# Nanobody mutants against a phage family protein

A phenylalanine on a loop of the target, a phage family protein, sits among side chains from the starting nanobody's framework and all three CDRs. The site also takes in a strand and neighbouring helical surface, both met by CDR3.

Target sequence: MNMATQSAARGDDETIEQEIQRKGKTAPRITPADIEAAVRSEWYFTAGEGVAGATGAFPFDGHPGSPLSLLTFCVLVLRNGFTVTGESACASPENFDAEIGRKIARQNAIAKIWPLEGYMLKQRLHDAA

Starting nanobody: DVQLVESGGGLVQPGGSLRLSCAASGFTFGIQLMGWFRQAPGKEREFIGSIPVRTGKIFYAVSEKGRFTISRDNSKNTLYLQMNSLRPEDTAVYYCAALVLWDNRFKTYWGQGTLVTVSS

Co-folded model of the target and the binder:
């Protein structure tokens, strides 16, 4: 499936595919699906939760509304064992939402995978030349 | 989800004793750590102590060592705070907290609190 078509599921998919071939758009690329396939596992905690889990003691600054409770981490483990992290920090306690914090932290971690996959693809293409 | 309900607060004279309870219900299997905090009027919430479920090694805030004892009944998923030699400065709302691991994420749950008043 190429990037040019939301209509690729229709009966004109073969015509669109032929045009892509004629225009030379068949070169290798990294897609969002490739990035998601690279993720083996994902883990989430606020800074306060991480400290509490590691030490067995709830930190002073980890209660609701405190600074450590407003910082969310995501750790992604990639299928090759590499790790990336992403963070989300909320400036105003009243705006904090755990689900939103996790989503933003994940987006920020994913953003770090793109250049890694792109570099690896470029290296593979260079080596094959 | 986990629900935490504190009980046992009330009015007590200086020098007296009080035992607080925190009953955990819901997905209690995931609880990693439980602890006690308190918040006096106009002050920040203060850590008292905690107990990791796995090790049972209790940690106390330095200021409360010797007068307060934390214990946990694993069979009832209940955390206790025994408070002895109570003083007027111990007047606060006392909160229970639980750190839960579920679906590759940590989540912290808090109870609604129980009021302890130490006064003549």
């Amino acid at each position: 499936m190429n990037m040019a078509t939301q209509s690729a599921a229709r009966g004109d998919d073969e015509t669109i595919e032929q045009e892509i071939q004629r225009k030379g758009k068949t070169a290798p690329r990294i897609t969002p699906a490739d990035i998601e396939a690279a993720v083996r596992s994902e883990w989430y905690f606020t800074a306060g939760e991480g400290v509490a889990g590691a030490t067995g003691a709830f930190p002073f600054d980890g209660h609701p509304g405190s600074p450590l409770s407003l910082l969310t981490f995501c750790v992604l483990v990639l299928r090759n064992g590499f790790t990336v992290t992403g963070e989300s920090a909320c400036a105003s306690p009243e705006n904090f939402d755990a689900e939103i914090g996790r989503k933003i932290a994940r987006q920020n971690a994913i953003a770090k995978i793109w250049p890694l996959e792109g570099y690896m693809l470029k290296q593979r293409l260079h080596d094959a030349a | 989800d986990v629900q935490l309900v504190e009980s046992g607060g009330g009015l007590v004279q200086p020098g007296g004793s009080l035992r607080l309870s925190c009953a955990a219900s819901g997905f209690t299997f995931g609880i990693q750590l439980m602890g006690w905090f308190r918040q006096a009027p106009g002050k920040e919430r203060e850590f008292i102590g905690s107990i990791p479920v796995r090790t049972g090694k209790i940690f106390y805030a330095v200021s409360e060592k010797g007068r307060f004892t934390i214990s946990r009944d694993n069979s009832k998923n209940t955390l206790y705070l025994q408070m002895n030699s109570l003083r007027p400065e111990d007047t606060a709302v006392y909160y229970c907290a639980a750190l839960v691991l579920w679906d590759n994420r940590f989540k912290t749950y808090w109870g609604q609190g129980t009021l302890v008043t130490v006064s003549s």

Every structure and binding outcome here comes from computation, not experiment. Numbering is sequential along each chain and follows no antibody scheme. Each mutant is made from, and compared with, the working design, the best variant so far.

## Phenylalanine 59 to histidine, leucine 99 to glycine

Phe59 in CDR2 touches target Ala57, while Leu99 in CDR3 meets target Glu49, Ala52 and Phe58. With histidine and glycine in their places, predicted binding is weaker. The mutant cannot be placed reliably, so lost hydrophobic contact is only a possible cause.

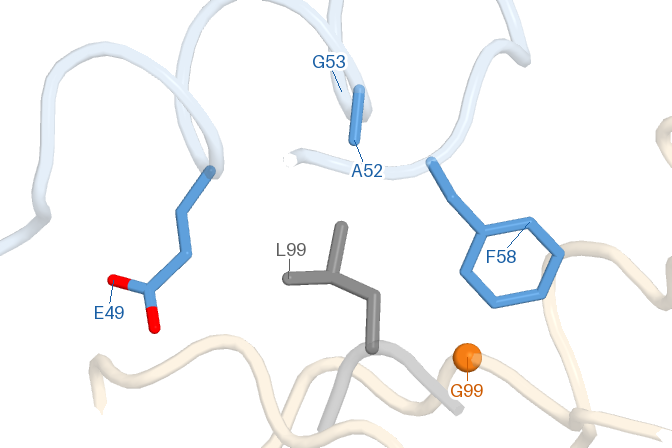
Leucine 99 to glycine near target Glu49, Ala52 and Phe58, with the old residue gray, the new orange and the target blue. Only one of the repeated predictions is pictured each time, with dashes for its possible hydrogen bonds; the description keeps to bonds found in a majority of the models.

## Proline 52 to arginine

Pro52 in CDR2 only grazes target Gly56. Arginine gives higher predicted affinity and enters the working design. It hydrogen-bonds to the backbone of target Gly53, probably supplying an anchor that proline cannot.

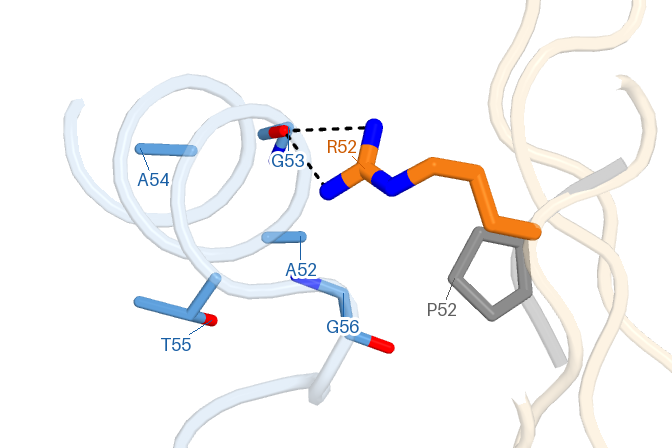
Proline 52 to arginine beside target Ala52 through Gly56.

## Arginine 105 to isoleucine

Arg105 in CDR3 lies against target Tyr44 and Arg102, bringing two positive charges together. Predicted binding is improved with isoleucine, which is kept. Both contacts persist, so relief of repulsion is the likely reason, although binder Lys107 now sits near target Arg102.

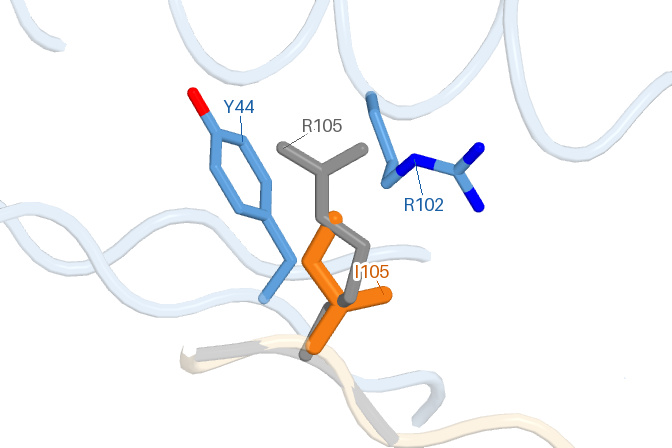
Arginine 105 to isoleucine with target Tyr44 and Arg102.

## Phenylalanine 59 to serine, isoleucine 105 to methionine

Binder Phe59 rests on target Ala57, and binder Ile105 on target Tyr44 and Arg102. This pair of mutations lowers predicted affinity. Methionine keeps both partners, while serine merely brushes target Thr55 through Ala57. Losing the ring may be the cost, but neither mutation is tested alone.

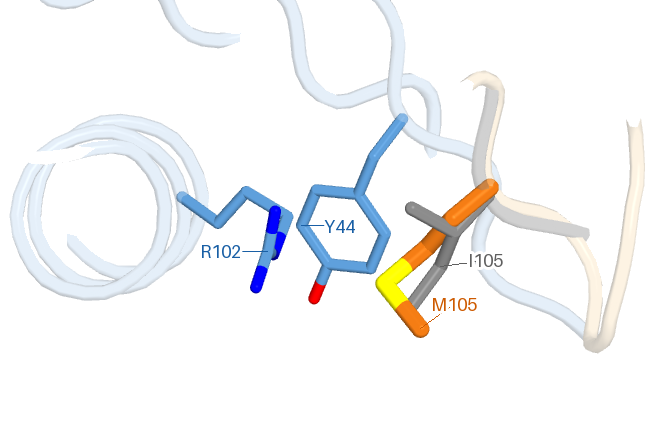
Isoleucine 105 to methionine with target Tyr44 and Arg102.

## Leucine 33 to tryptophan

Leu33 in CDR1 nestles among target Ala52, Gly56 and Phe58. With tryptophan, predicted binding is far weaker. No dependable arrangement of the complex emerges; the double ring may be too large for this space.

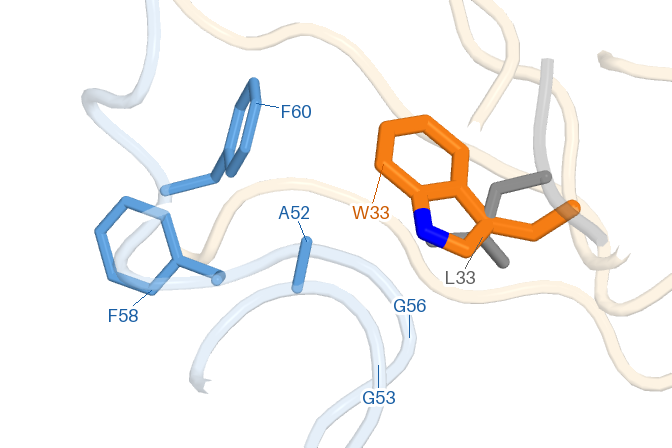
Leucine 33 to tryptophan near target Ala52, Gly56 and Phe58.

## Serine 50 to isoleucine, phenylalanine 106 to tyrosine

Ser50 in CDR2 hydrogen-bonds to the backbone of target Gly56 and touches target Phe58. Phe106 in CDR3 pairs backbones with target Tyr44 and contacts target Phe45 and Glu49. Predicted binding is sharply reduced when both change. The mutant's placement is uncertain. Isoleucine lacks serine's hydroxyl and both mutations add bulk, so either could be responsible.

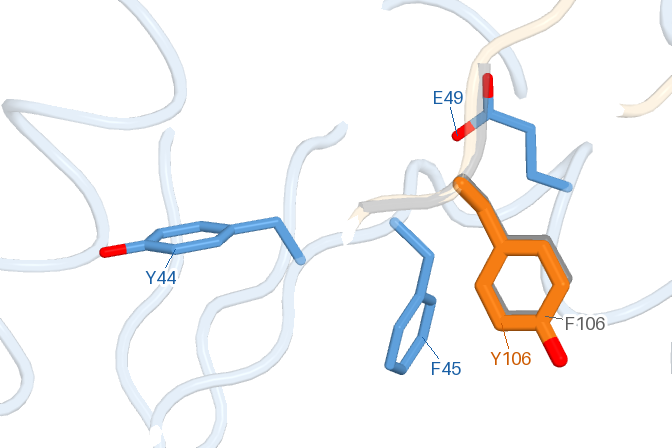
Phenylalanine 106 to tyrosine near target Tyr44, Phe45 and Glu49.

## Asparagine 104 to tryptophan, isoleucine 105 to aspartate

Asn104 in CDR3 follows the target strand, hydrogen-bonding to the backbone at Glu42 and Tyr44 and touching Trp43. Binder Ile105 meets target Tyr44 and Arg102. The double mutant has much lower predicted affinity.

Aspartate forms a salt bridge with target Arg102 and tryptophan reaches target Ser41, but the bond to target Glu42 disappears. Framework Trp110 also leaves target His63 and Pro64, suggesting a shift in fit that the new charge pair cannot offset.

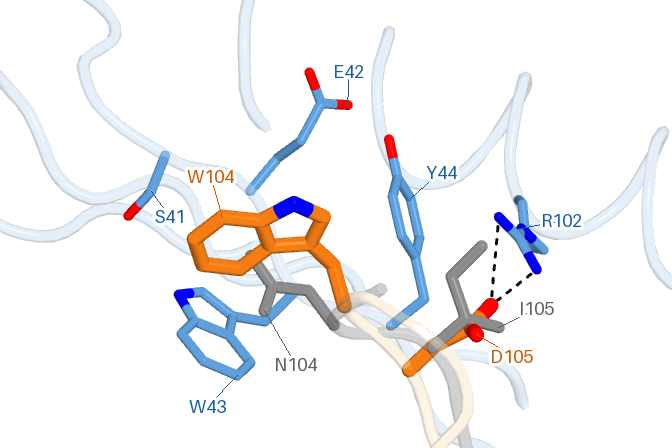
Asparagine 104 to tryptophan and isoleucine 105 to aspartate with target Ser41 through Tyr44 and Arg102.

## Isoleucine 105 to leucine, phenylalanine 106 to methionine

Together these CDR3 neighbours cover target Tyr44, Phe45, Glu49 and Arg102. Predicted binding is reduced with leucine and methionine. Both keep the same partners, so local contacts do not explain the result, though binder Trp110 loses target His63.

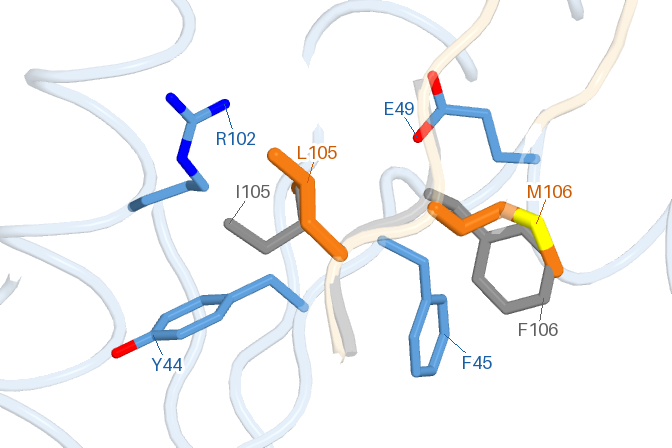
Isoleucine 105 to leucine and phenylalanine 106 to methionine with target Tyr44, Phe45, Glu49 and Arg102.

## Phenylalanine 106 to leucine

Binder Phe106, backbone-bonded to target Tyr44, leans on target Phe45 and Glu49. Leucine makes predicted binding stronger and is carried forward. It preserves these contacts; elsewhere, binder Phe59 gains target Thr55, binder Lys107 moves from target Arg102, and binder Leu99 and Trp110 lose target Phe58 and His63, respectively. A compact, branched side chain may settle more easily here.

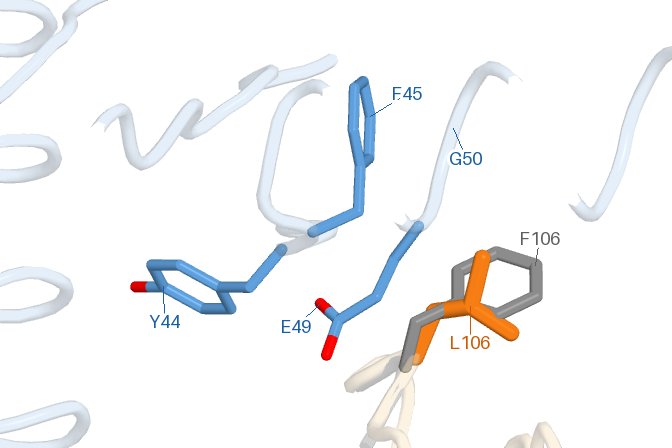
Phenylalanine 106 to leucine with target Tyr44, Phe45 and Glu49.

## Leucine 33 to serine, asparagine 104 to tyrosine

Binder Leu33 contacts target Ala52, Gly56 and Phe58, while binder Asn104 holds target Glu42 through Tyr44. Predicted affinity is far lower for this mutant. It has no trustworthy bound structure. Lost hydrophobic cover, a lost hydrogen bond, or both could be to blame.

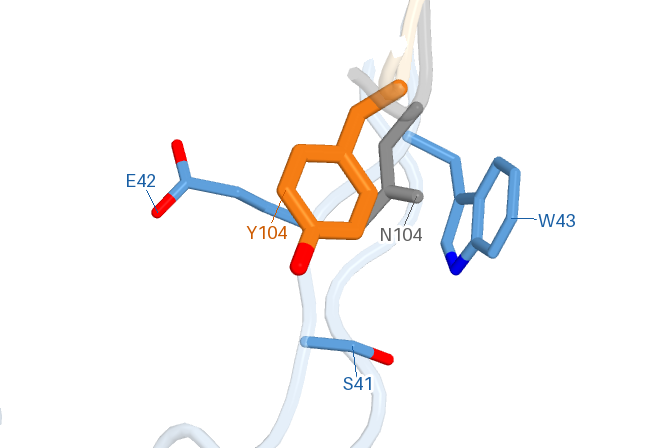
Asparagine 104 to tyrosine near target Ser41, Glu42 and Trp43.

## Arginine 52 to asparagine

Binder Arg52 hydrogen-bonds to the backbone of target Gly53. Changing it to asparagine weakens predicted binding. The new residue makes no lasting target contact, presumably because it is too short to span the gap.

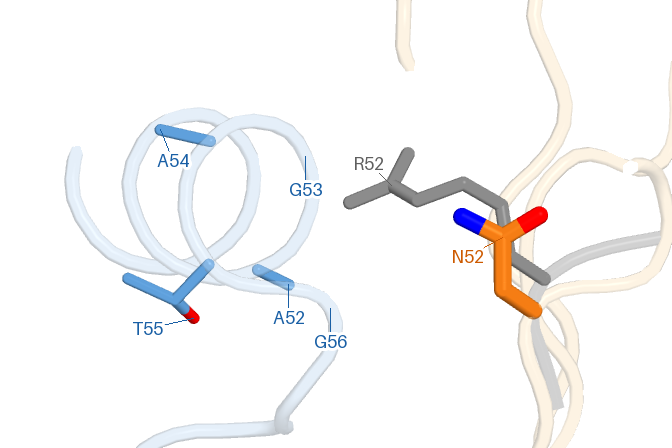
Arginine 52 to asparagine beside target Ala52 through Gly56.

## Leucine 106 to valine

Binder Leu106 sits against target Phe45 and Glu49 and pairs backbones with target Tyr44. Predicted binding is essentially unchanged with valine, and leucine stays. Valine makes the same contacts, suggesting that a small branched side chain suffices.

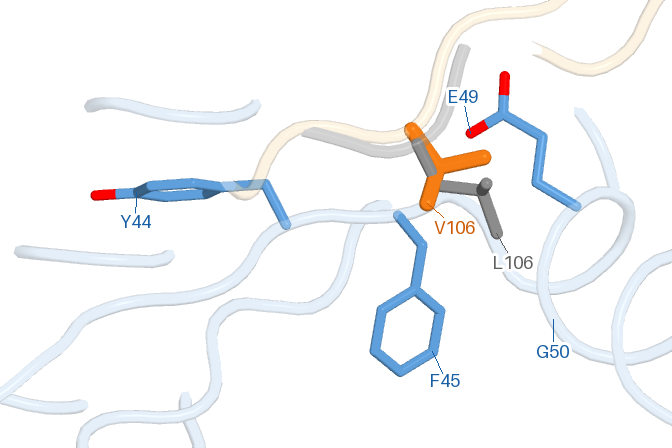
Leucine 106 to valine with target Tyr44, Phe45 and Glu49.

## Phenylalanine 29 to serine

Phe29 in CDR1 has no consistent target partner. Serine leaves predicted affinity about the same and is not adopted. It finds no partner either, which probably explains the indifference.

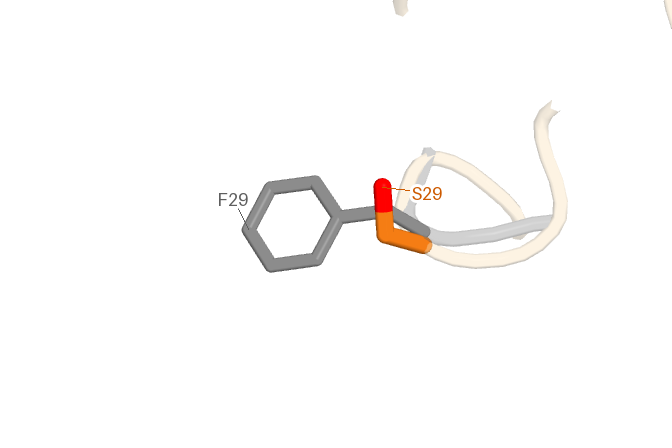
Phenylalanine 29 to serine, with no target residue close enough to draw.

## Tryptophan 102 to arginine, lysine 107 to serine

In CDR3, Trp102 makes no stable target contact and Lys107 just skims target Glu49. Predicted affinity is higher with both mutations, and they join the working design. The arginine finds no steady partner and serine still only skims that glutamate, so direct contacts do not explain the gain, and neither mutation can be credited alone.

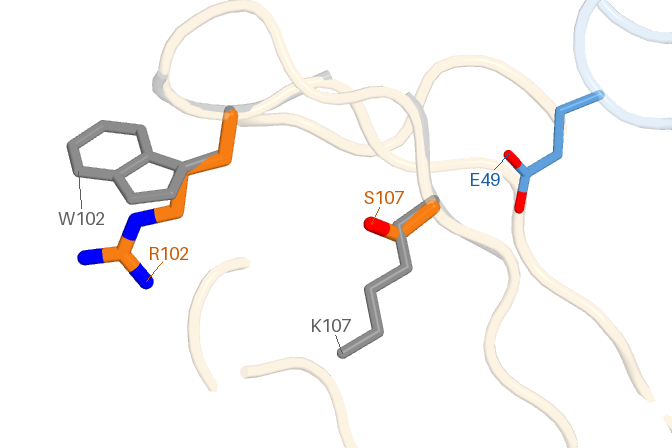
Tryptophan 102 to arginine and lysine 107 to serine with target Glu49.

## Serine 50 to glutamine

Binder Ser50 bonds to the backbone of target Gly56 and touches target Phe58. Glutamine leaves predicted binding much weaker. It keeps that bond and adds another to the backbone of target Phe58, but framework Phe47 loses target Ala57 and Phe58, and binder Leu33 loses target Ala52. The longer side chain seems to unseat the target loop.

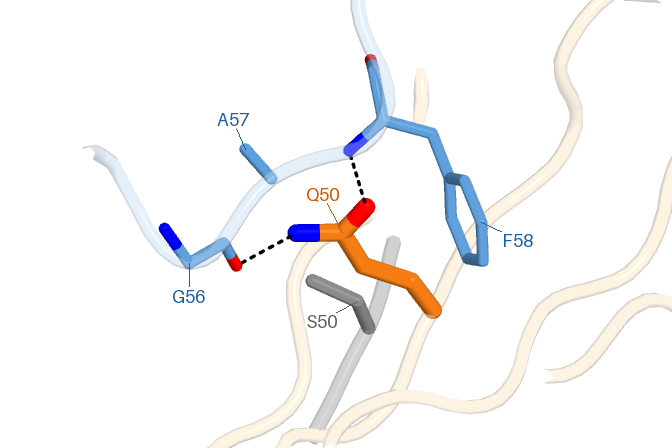
Serine 50 to glutamine with target Gly56, Ala57 and Phe58.

## The resulting design and what the target favors

The top-ranked variant combines proline 52 to arginine, tryptophan 102 to arginine, arginine 105 to isoleucine, phenylalanine 106 to leucine and lysine 107 to serine. Its predicted binding is far stronger than the starting nanobody's, and its interface is modelled with confidence.

Final nanobody: DVQLVESGGGLVQPGGSLRLSCAASGFTFGIQLMGWFRQAPGKEREFIGSIRVRTGKIFYAVSEKGRFTISRDNSKNTLYLQMNSLRPEDTAVYYCAALVLRDNILSTYWGQGTLVTVSS

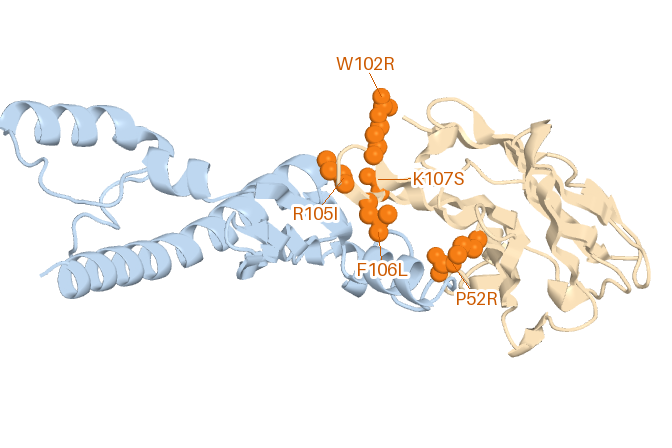
The final complex, with the target pale blue, the binder pale orange and side chains that differ from the start as orange spheres.

The predictions favor a hydrophobic cradle for target Phe58, built from binder Leu33, Phe37 and Phe47, with a small hydrogen-bonding residue at binder position 50. Binder Phe59 and Leu99 cover the adjoining loop and helix, and binder position 52 suits a long donor that reaches the target backbone.

Along the target strand, they favor backbone pairing with Tyr44 by a CDR3 carrying asparagine at 104, uncharged isoleucine at 105 and leucine or valine at 106, while binder Thr108 hydrogen-bonds to target Glu49. They argue against bulk at binder positions 33 and 50, a positive charge at 105 facing target Arg102, and new polar bonds bought at the expense of existing packing.